Nanobody mutants against a tetratricopeptide repeat protein

The target was a tetratricopeptide repeat protein from an Armatimonadota bacterium.

Target sequence: MEDGGYYEKGLEALKAGDNEAAIKLLEEASRNTPDDWRVFNVLGAAYAGKGLYEKAIGAFKAAEQLAPKVASIHYNIAQAYEAAGIFSEADYEYEKALQIDPNYAKAKSAREALRERMKHLKQQ

Starting nanobody, numbered sequentially rather than by an antibody scheme: QVQLVETGGGLVQPGGSLRLSCAASGFTFSKYDMGWARQVPGKGLEWVSYIDTNGNTYYQDSVKGRFTISRDNAKSTVYLQMNSLKPEDTAVYYCATTHPYLDDGFALRSWGQGTQVTVSS

Structure prediction before any mutation:
């Protein structure tokens, strides 16, 4: 059986803010189509929406392994690291996103803000 | 159901200031990115400013240094402080929310009803 619509249903649940339903549906999608990086990227987003940042980063890294030149995956990993307070890893991943897409405005702005925050933390 | 209600618009002279507010409900505010877009008369929507769940901010070049976005997660409210206003800032300003990990620009956004800002001498 193909995906059975689990990816589409899971994405719909995520857009509606139902991260718990999204996780259940996307975990099923990941078993049905384990080579589709979009499934893991959206699953990572669902985990992050529940504050499960270790699981989110794991899922995003699975997406990266399948699609290493998608800049937004690195942005997502950086966002999750930053939310988890792991600032040096977040900075590295923002840099990776910008190496792939130098015109990625969200990644550039987020990295600039993070580096300014890191400077203030060092001065304290 | 997502609801976004903008307030704070009005008529102001060039060089003046306004502070827009957007009260949000129907979702877990702290887990969503928030932003402002504007509809300039006779033109399409253009984004103005954005604040992510980590507090990082982004601004369109034409407003950098004049506008400041902020959020108060406890009040489920996002603000746009607009200083040194110019006639070109005249627009209907909309508050927006989107999922932080679905990076496709303004797609998948929920929008408010808008608040009119008019900068005129």
């Amino acid at each position: 059986m193909e995906d059975g619509g689990y990816y589409e249903k899971g994405l719909e649940a995520l857009k509606a803010g139902d991260n718990e339903a999204a996780i259940k549906l996307l975990e099923e999608a990941s078993r049905n189509t384990p080579d589709d990086w979009r499934v893991f990227n959206v699953l990572g987003a669902a985990y992050a929406g529940k504050g499960l940042y270790e699981k989110a980063i794991g899922a995003f890294k699975a997406a990266e392994q399948l699609a290493p030149k998608v800049a937004s995956i690195h942005y997502n990993i950086a966002q999750a690291y930053e939310a988890a307070g792991i600032f040096s890893e977040a900075d590295y991943e923002y840099e990776k996103a910008l190496q792939i897409d130098p015109n990625y405005a969200k990644a550039k702005s987020a990295r600039e803000a993070l580096r300014e925050r890191m400077k203030h933390l060092k001065q304290q | 159901q997502v609801q976004l209600v903008e307030t704070g618009g009005g008529l102001v002279q060039p060089g003046g200031s306004l502070r827009l507010s957007c009260a949000a409900s129907g979702f877990t505010f702290s887990k969503y990115d928030m932003g402002w877009a504007r509809q300039v008369p006779g033109k399409g929507l253009e984004w103005v400013s954005y604040i992510d769940t980590n507090g990082n901010t982004y601004y369109q070049d034409s407003v950098k240094g004049r506008f400041t976005i902020s959020r108060d997660n406890a009040k489920s409210t996002v603000y746009l402080q607009m200083n040194s206003l110019k006639p070109e800032d005249t627009a209907v300003y909309y508050c927006a929310t989107t999922h932080p990990y679905l990076d496709d620009g303004f797609a998948l956004r929920s929008w408010g009803q808008g608040t009119q800002v008019t900068v005129s001498s």

All structures and outcomes here were computed, and none was measured in an experiment.

Mutant: Asp52Ile+Gly105Asp; predicted classification: affinity-enhancing. In CDR2, Asp52 had hydrogen-bonded to target Gln79, whereas isoleucine packed against target Lys106. Gln79 bonded instead to the backbone of binder Pro100, and binder Asp104 gained a bond to target Ser72, although CDR2 lost its contacts with target Glu82. CDR3 position 105 made no lasting contact before or after. The pair replaced the starting design as the reference.

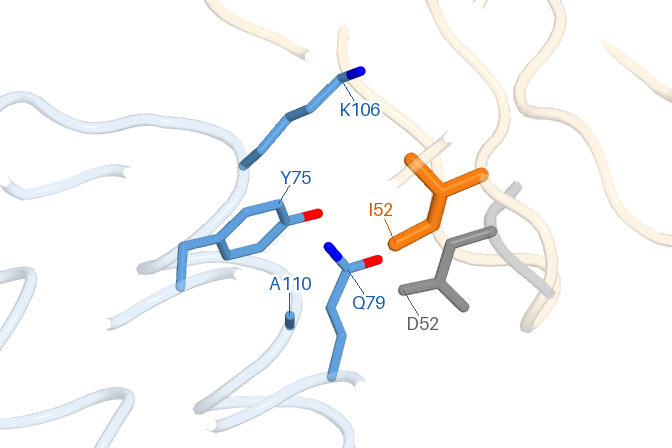
Asp52Ile near target Gln79 and Lys106, with the old side chain gray, the new one orange and target residues blue. Only one of the repeated predictions is pictured each time, with dashes for its possible hydrogen bonds; a bond that most other predictions lack is treated as absent in the text.

Carrying Tyr101Phe+Asp103Asn, the binder was predicted to bind worse than the reference. In CDR3, Tyr101 had nestled among target Ala45, Ala48, Phe60, Asn76, Gln79 and Ala80, while Asp103 had formed a salt bridge with target Lys106. The mutant could not be placed reliably, so the effects of removing the hydroxyl and the charge remained unresolved.

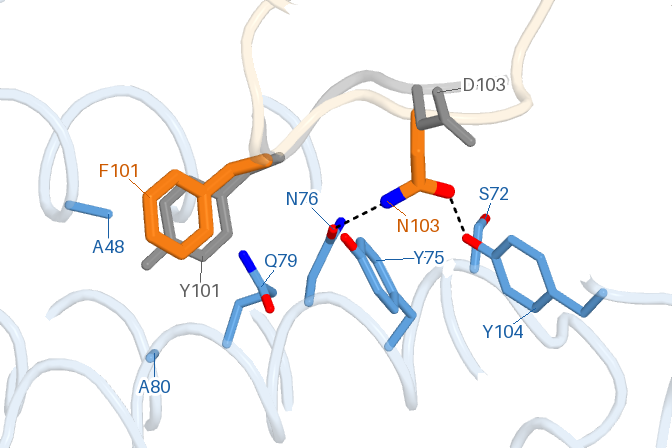
Tyr101Phe+Asp103Asn with target Ala48, Asn76, Gln79 and Tyr104.

Here Tyr58Asp+Pro100Ser lowered predicted binding. CDR2 Tyr58 had rested on target Ala105, and CDR3 Pro100 had supplied the backbone bond to target Gln79. No dependable binding mode emerged. A charge beside the alanine or a loop loosened by losing proline could each have been responsible.

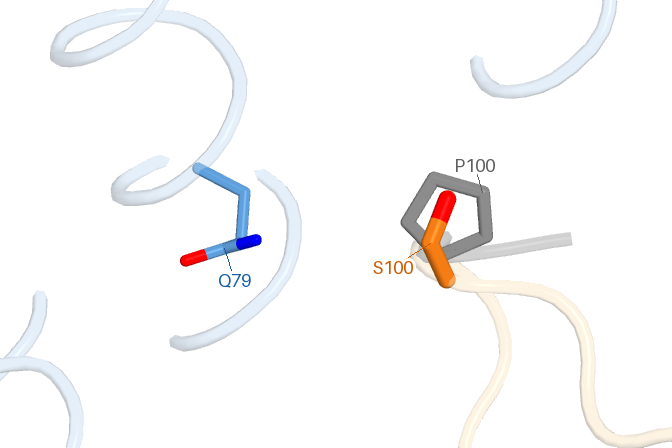
Pro100Ser beside target Gln79.

Model output for Asn54Phe+Asn56Asp: impaired binding to the target. Both CDR2 asparagines had been peripheral, with Asn54 making no stable contact and Asn56 grazing target Ser109, Ala110 and Ala113. The mutant's placement was uncertain, and such sparse contacts did not explain the loss.

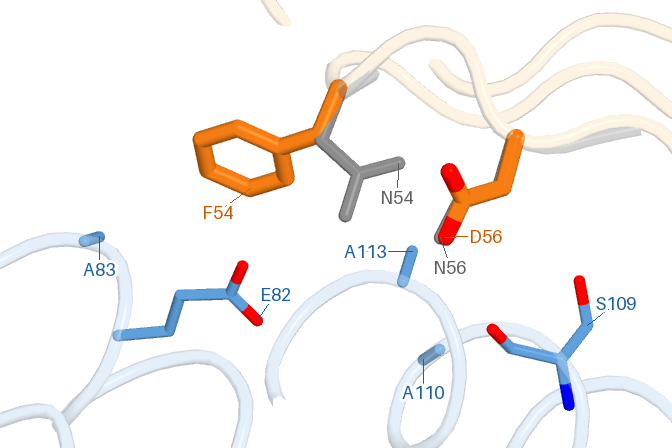
Asn54Phe+Asn56Asp overlaid on the reference pose, near target Glu82, Ala83 and Ser109.

Mutant: Tyr32Asn+Ser110Thr; predicted classification: roughly affinity-neutral. CDR1 position 32 gave up a faint touch on target Leu14 and Gly17, while CDR3 position 110 began to brush target Lys15. Binder Tyr101 traded target Phe60 and Asn76 for Ala83, as binder His99 reached target Asn19 and binder Leu102 reached target Asn41. These exchanges apparently balanced out, and the reference stood.

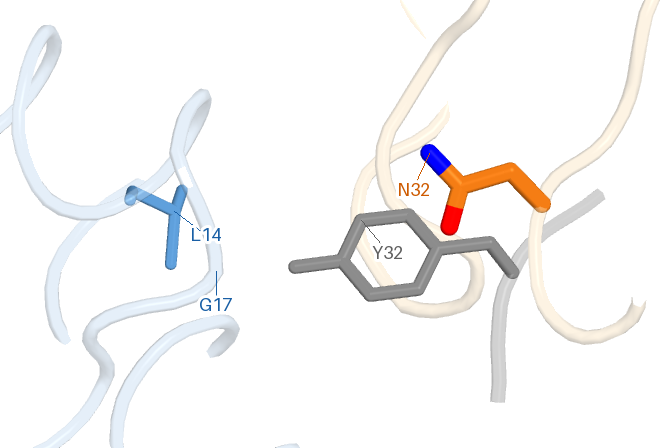
Tyr32Asn beside target Leu14 and Gly17.

Carrying Leu108Tyr, the binder was predicted to bind better than the reference. This CDR3 position packed against target Leu11 both before and after. The contacts alone did not account for the gain, though the broader ring may have covered that hydrophobic helix surface more fully. As a lone mutation, Leu108Tyr could take the credit, and it was carried forward.

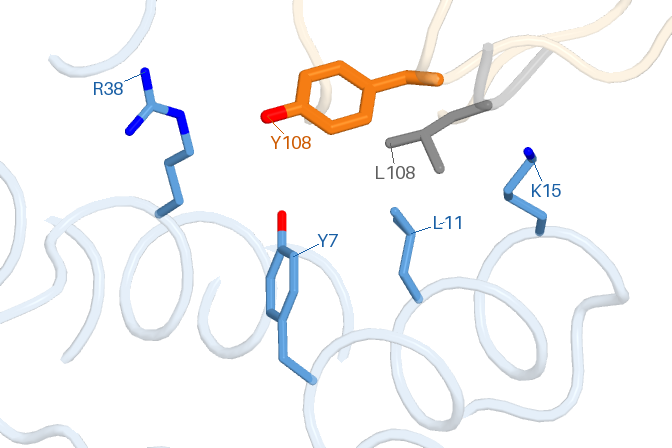
Leu108Tyr among target Tyr7, Leu11, Lys15 and Arg38.

Here Tyr58Ala+Arg109Ala raised predicted binding. Tyr58 had by then lain across target Ala105, Lys106 and Ser109, hydrogen-bonding to the serine, and alanine retained only Ala105. CDR3 position 109 skimmed target Lys15 in both forms, so removing arginine may have eased repulsion between like charges. Binder Tyr101 again moved from target Phe60 and Asn76 toward Ala83, with binder His99 bonding to target Asn19 and binder Leu102 meeting target Asn41. Both alanines entered the reference.

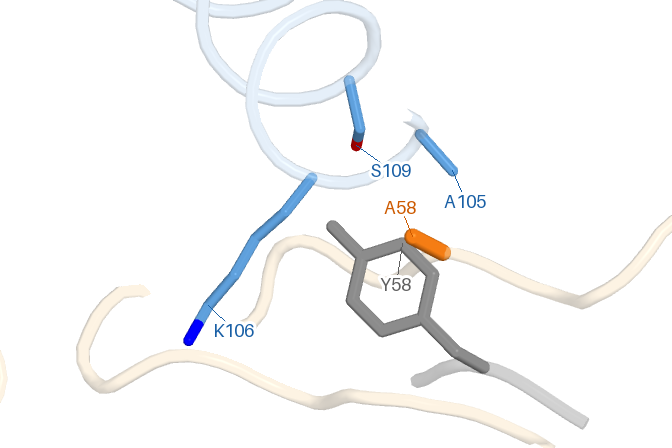
Tyr58Ala facing target Ala105, Lys106 and Ser109.

Model output for Ile52Val+Pro100Ile: severely impaired binding to the target. The shorter valine only grazed target Lys106, where isoleucine had packed. Ile100 lay loosely by target Tyr75, Asn76 and Gln79, without the backbone bond to Gln79, and the recent CDR3 shift was reversed. Proline may have held the loop in a useful shape, but neither mutation was tested alone.

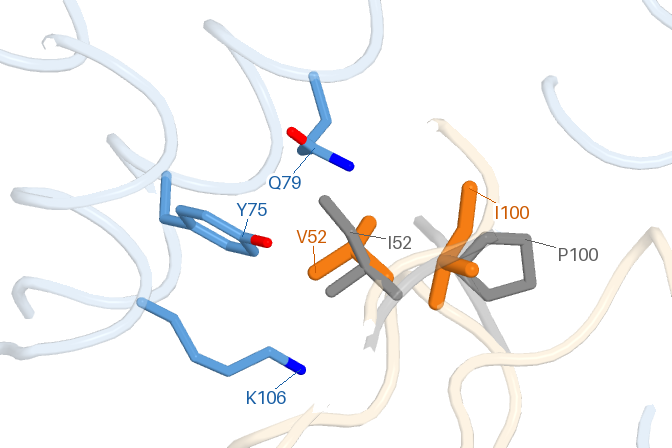
Ile52Val+Pro100Ile near target Tyr75, Gln79 and Lys106.

Mutant: Asn56Thr+Leu102Gln; predicted classification: strongly affinity-reducing. Thr56 firmed up a weak contact with target Ser109. Leu102, however, had packed on target Asn41, Val42 and Ala45, and glutamine moved over to target Tyr75 and Asn76. Binder Tyr32 and His99 also lost hydrogen bonds to target Leu14 and Asn19, respectively. A polar amide plausibly suited leucine's largely nonpolar patch poorly.

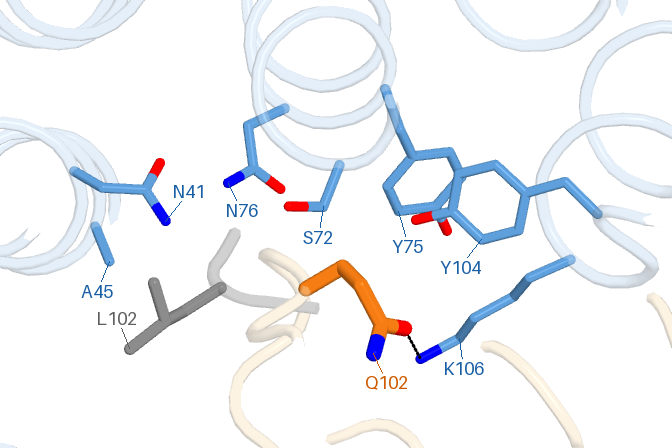
Leu102Gln with target Asn41, Ala45, Tyr75 and Asn76.

Carrying Ala58Thr, the binder was predicted to bind about as well as the reference. Threonine kept the contact with target Ala105 and added packing and a hydrogen bond to target Ser109. That bond may merely have replaced one to water. The reference kept its alanine.

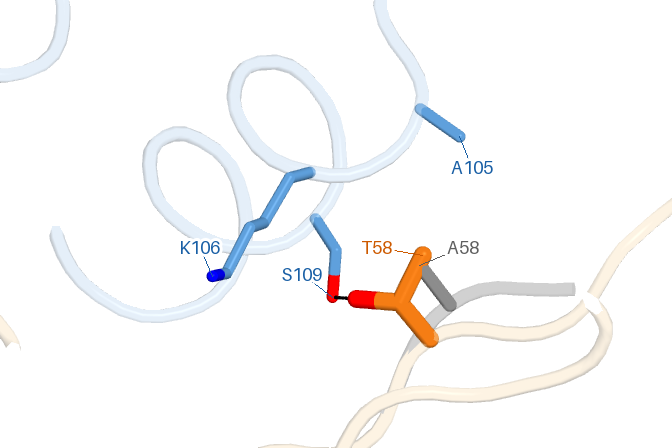
Ala58Thr facing target Ala105, Lys106 and Ser109.

Here Thr98Glu+Asp103Ser kept predicted binding about steady. Serine gave up aspartate's salt bridge to target Lys106 and its contacts with target Tyr104, but hydrogen-bonded to the lysine and kept the backbone bond to target Asn76. Meanwhile CDR3 position 98 went from brushing Lys106 to forming a salt bridge with it. Relocating the charge may have compensated, and neither mutation was retained.

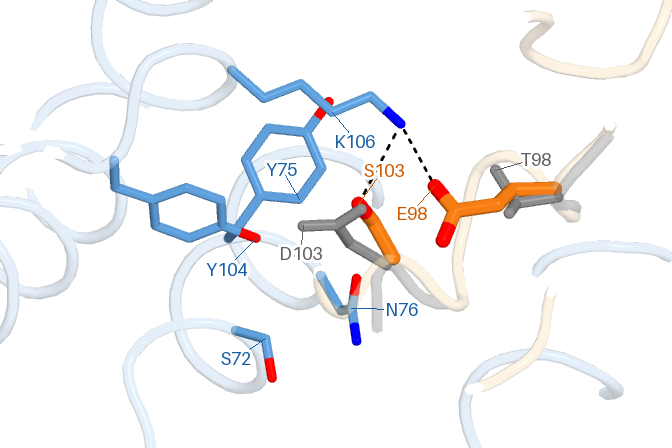
Thr98Glu+Asp103Ser near target Asn76, Tyr104 and Lys106.

Model output for Asp103Leu+Ser110Gln: impaired binding to the target. Leucine lost the polar contacts with target Asn76, Tyr104 and Lys106, leaving only a glancing touch on the lysine. Gln110 went beyond serine's faint contact to pack on target Lys15 and bond to its backbone, evidently without making up the loss. A bulky hydrophobic group probably fitted badly in the polar surroundings of binder position 103.

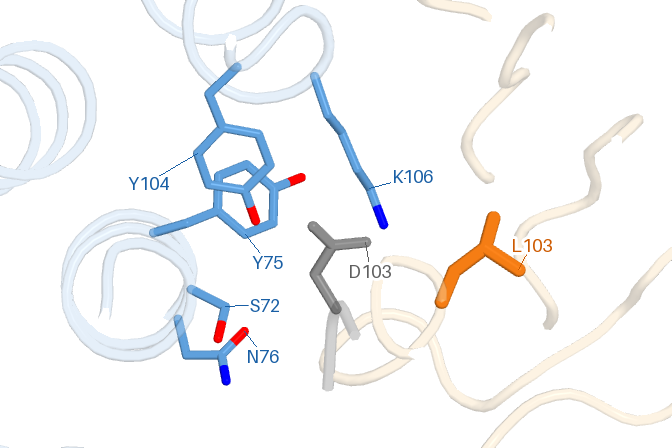
Asp103Leu among target Tyr75, Asn76, Tyr104 and Lys106.

Mutant: Ala58Tyr+Ala109Pro; predicted classification: affinity-reducing. The restored tyrosine added packing on target Ser109, while proline lost the light touch on target Lys15. Binder Tyr32 and His99 lost their hydrogen bonds, and binder Tyr101 slid back toward target Phe60 and Asn76. Either the large ring or proline's backbone constraint could have unsettled the fit.

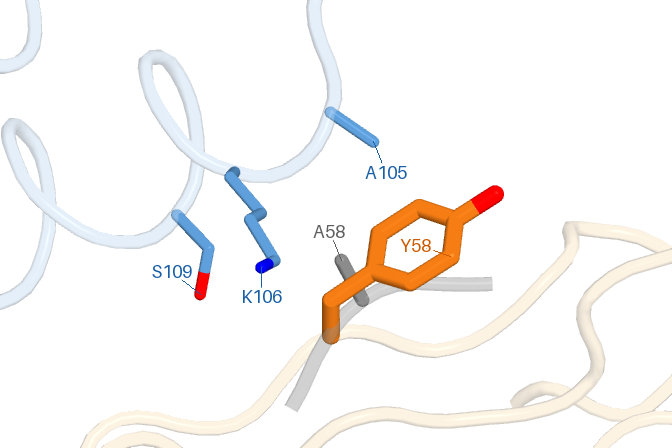
Ala58Tyr facing target Ala105, Lys106 and Ser109.

Carrying Tyr32Asn+His99Tyr, the binder was predicted to bind worse than the reference. Asn32 lost tyrosine's bond to the backbone of target Leu14. His99 had packed on target Leu14 and Ala45 and bonded to Asn19, whereas the larger Tyr99 lay against target Lys15. The earlier tolerance of Tyr32Asn pointed toward position 99, although Tyr32 had lacked its hydrogen bond then.

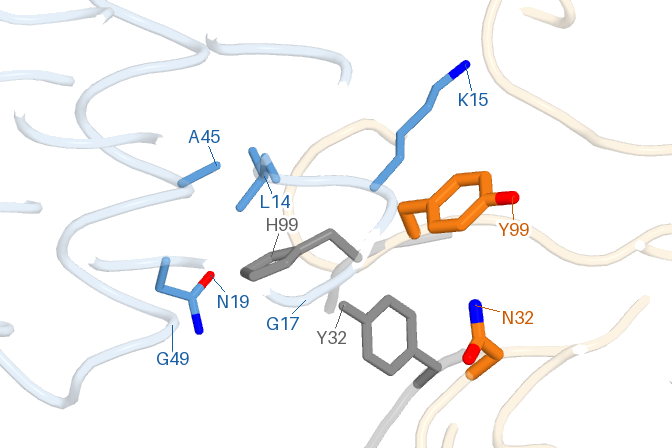
Tyr32Asn+His99Tyr near target Leu14, Lys15, Asn19 and Ala45.

Here Tyr101Phe+Asp103Gly raised predicted binding. Phenylalanine kept the packing on target Ala45, Ala48, Gln79, Ala80 and Ala83 and added Tyr53, so this alanine-rich pocket seemed not to need a hydroxyl. Glycine dropped the salt bridge to target Lys106 but preserved the backbone bond to target Asn76. Tyr101Phe had fared poorly alongside Asn103 in an earlier reference, suggesting that its surroundings mattered, perhaps including glycine's flexibility. The pair became the reference.

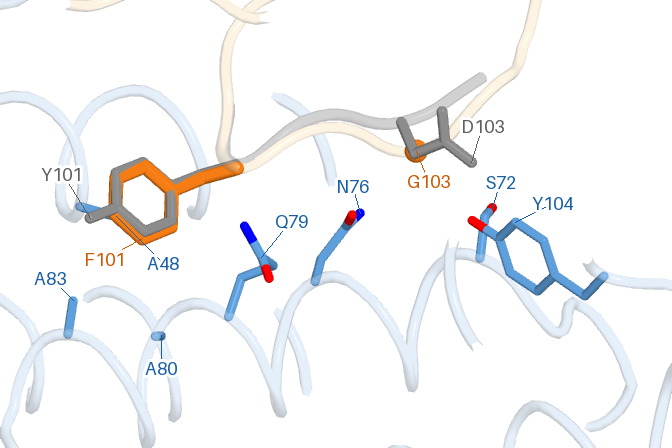
Tyr101Phe+Asp103Gly with target Ala48, Asn76, Ala80 and Ala83.

Model output for Ala58Tyr+Phe101Ser: severely impaired binding to the target. Position 58 packed on target Ala105 as before. Serine kept only Ala45 of the ring's target partners, alongside a backbone bond to target Asn76, and binder Ile52, His99 and Tyr108 each lost contact with part of the target. Emptying the pocket was the likeliest main cause, though Ala58Tyr had also appeared in an earlier unfavorable pair.

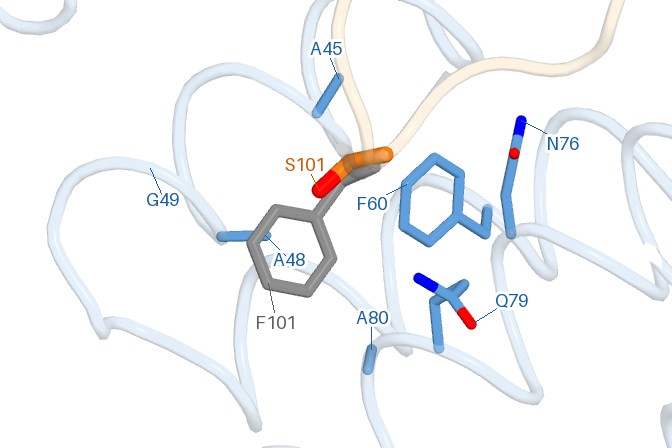
Phe101Ser among target Ala45, Ala48, Phe60 and Ala80.

Mutant: Tyr50Asn+Ile52Ser; predicted classification: affinity-enhancing. Both CDR2 residues had packed on target Lys106, and Asn50 still did while Ser52 withdrew. The lysine lost a salt bridge to binder Asp33 but gained packing from binder Ala58 and a backbone bond from binder Gly103. Framework Trp47 also reached target Ala105. Smaller side chains may have let the surfaces settle closer, and both were adopted.

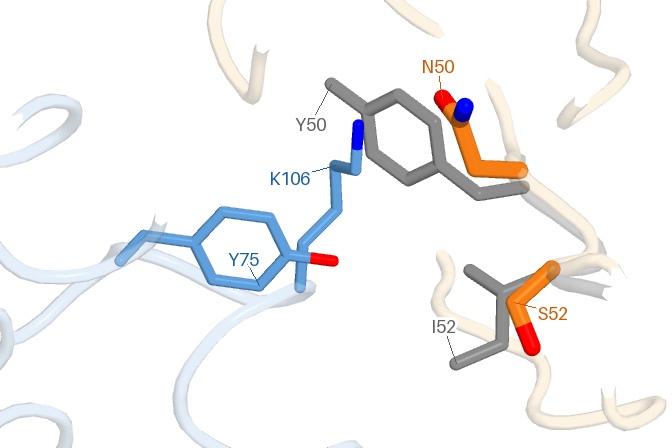
Tyr50Asn+Ile52Ser beside target Tyr75 and Lys106.

Carrying His99Thr+Tyr108Phe, the binder was predicted to bind far worse than the reference. Threonine kept target Leu14 but no longer reached Ala45. Phenylalanine still packed on target Leu11 and Val42 but could not make tyrosine's hydrogen bond to Asn41. Binder Pro100 lost its bond to target Gln79, and binder Ala58 left target Ala105. The two small losses may together have loosened the whole interface.

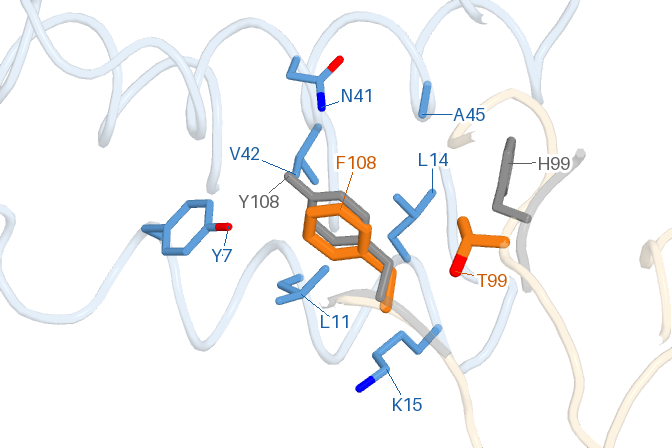
His99Thr+Tyr108Phe with target Leu11, Leu14, Asn41 and Ala45.

The best design overall was the Tyr50Asn+Ile52Ser mutant, which had a confidently modelled interface and was predicted to bind far better than the start. Relative to that start, it carried Tyr50Asn+Asp52Ser+Tyr58Ala+Tyr101Phe+Asp103Gly+Gly105Asp+Leu108Tyr+Arg109Ala.

Final sequence: QVQLVETGGGLVQPGGSLRLSCAASGFTFSKYDMGWARQVPGKGLEWVSNISTNGNTAYQDSVKGRFTISRDNAKSTVYLQMNSLKPEDTAVYYCATTHPFLGDDFAYASWGQGTQVTVSS

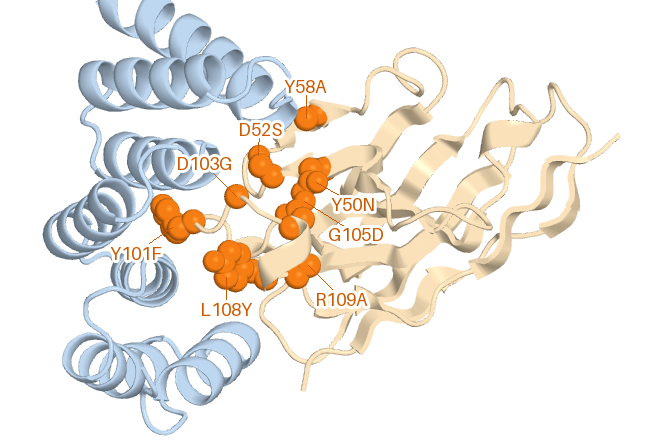
The final complex, with the target pale blue, the binder pale orange and side chains differing from the start as orange spheres.

The predictions favored an interface carried by CDR3, with an aromatic ring at position 101 in the pocket formed by target Ala45, Ala48, Gln79, Ala80 and Ala83. Around it they favored histidine at 99 against target Leu14 and Ala45, leucine at 102 against target Asn41 and Ala45, and tyrosine at 108, which covered target Leu11 and Val42 and bonded to Asn41. Binder Pro100 and Gly103 worked through their backbones, the former with target Gln79 and the latter with target Asn76, Tyr104 and Lys106.

Against target Ala105, Lys106 and Ser109, the predictions ultimately favored compact CDR2 residues: asparagine at 50, serine at 52 and alanine or threonine at 58, with the backbone of binder Thr57 bonding to Ser109. Target Lys106 accepted various acidic partners, ending with binder Asp105. The models argued against emptying the pocket at binder position 101, replacing His99 or Pro100, making 102 polar, putting a bulky hydrophobic residue at 103 and removing the hydroxyl at 108, although each of these warnings came from paired mutations.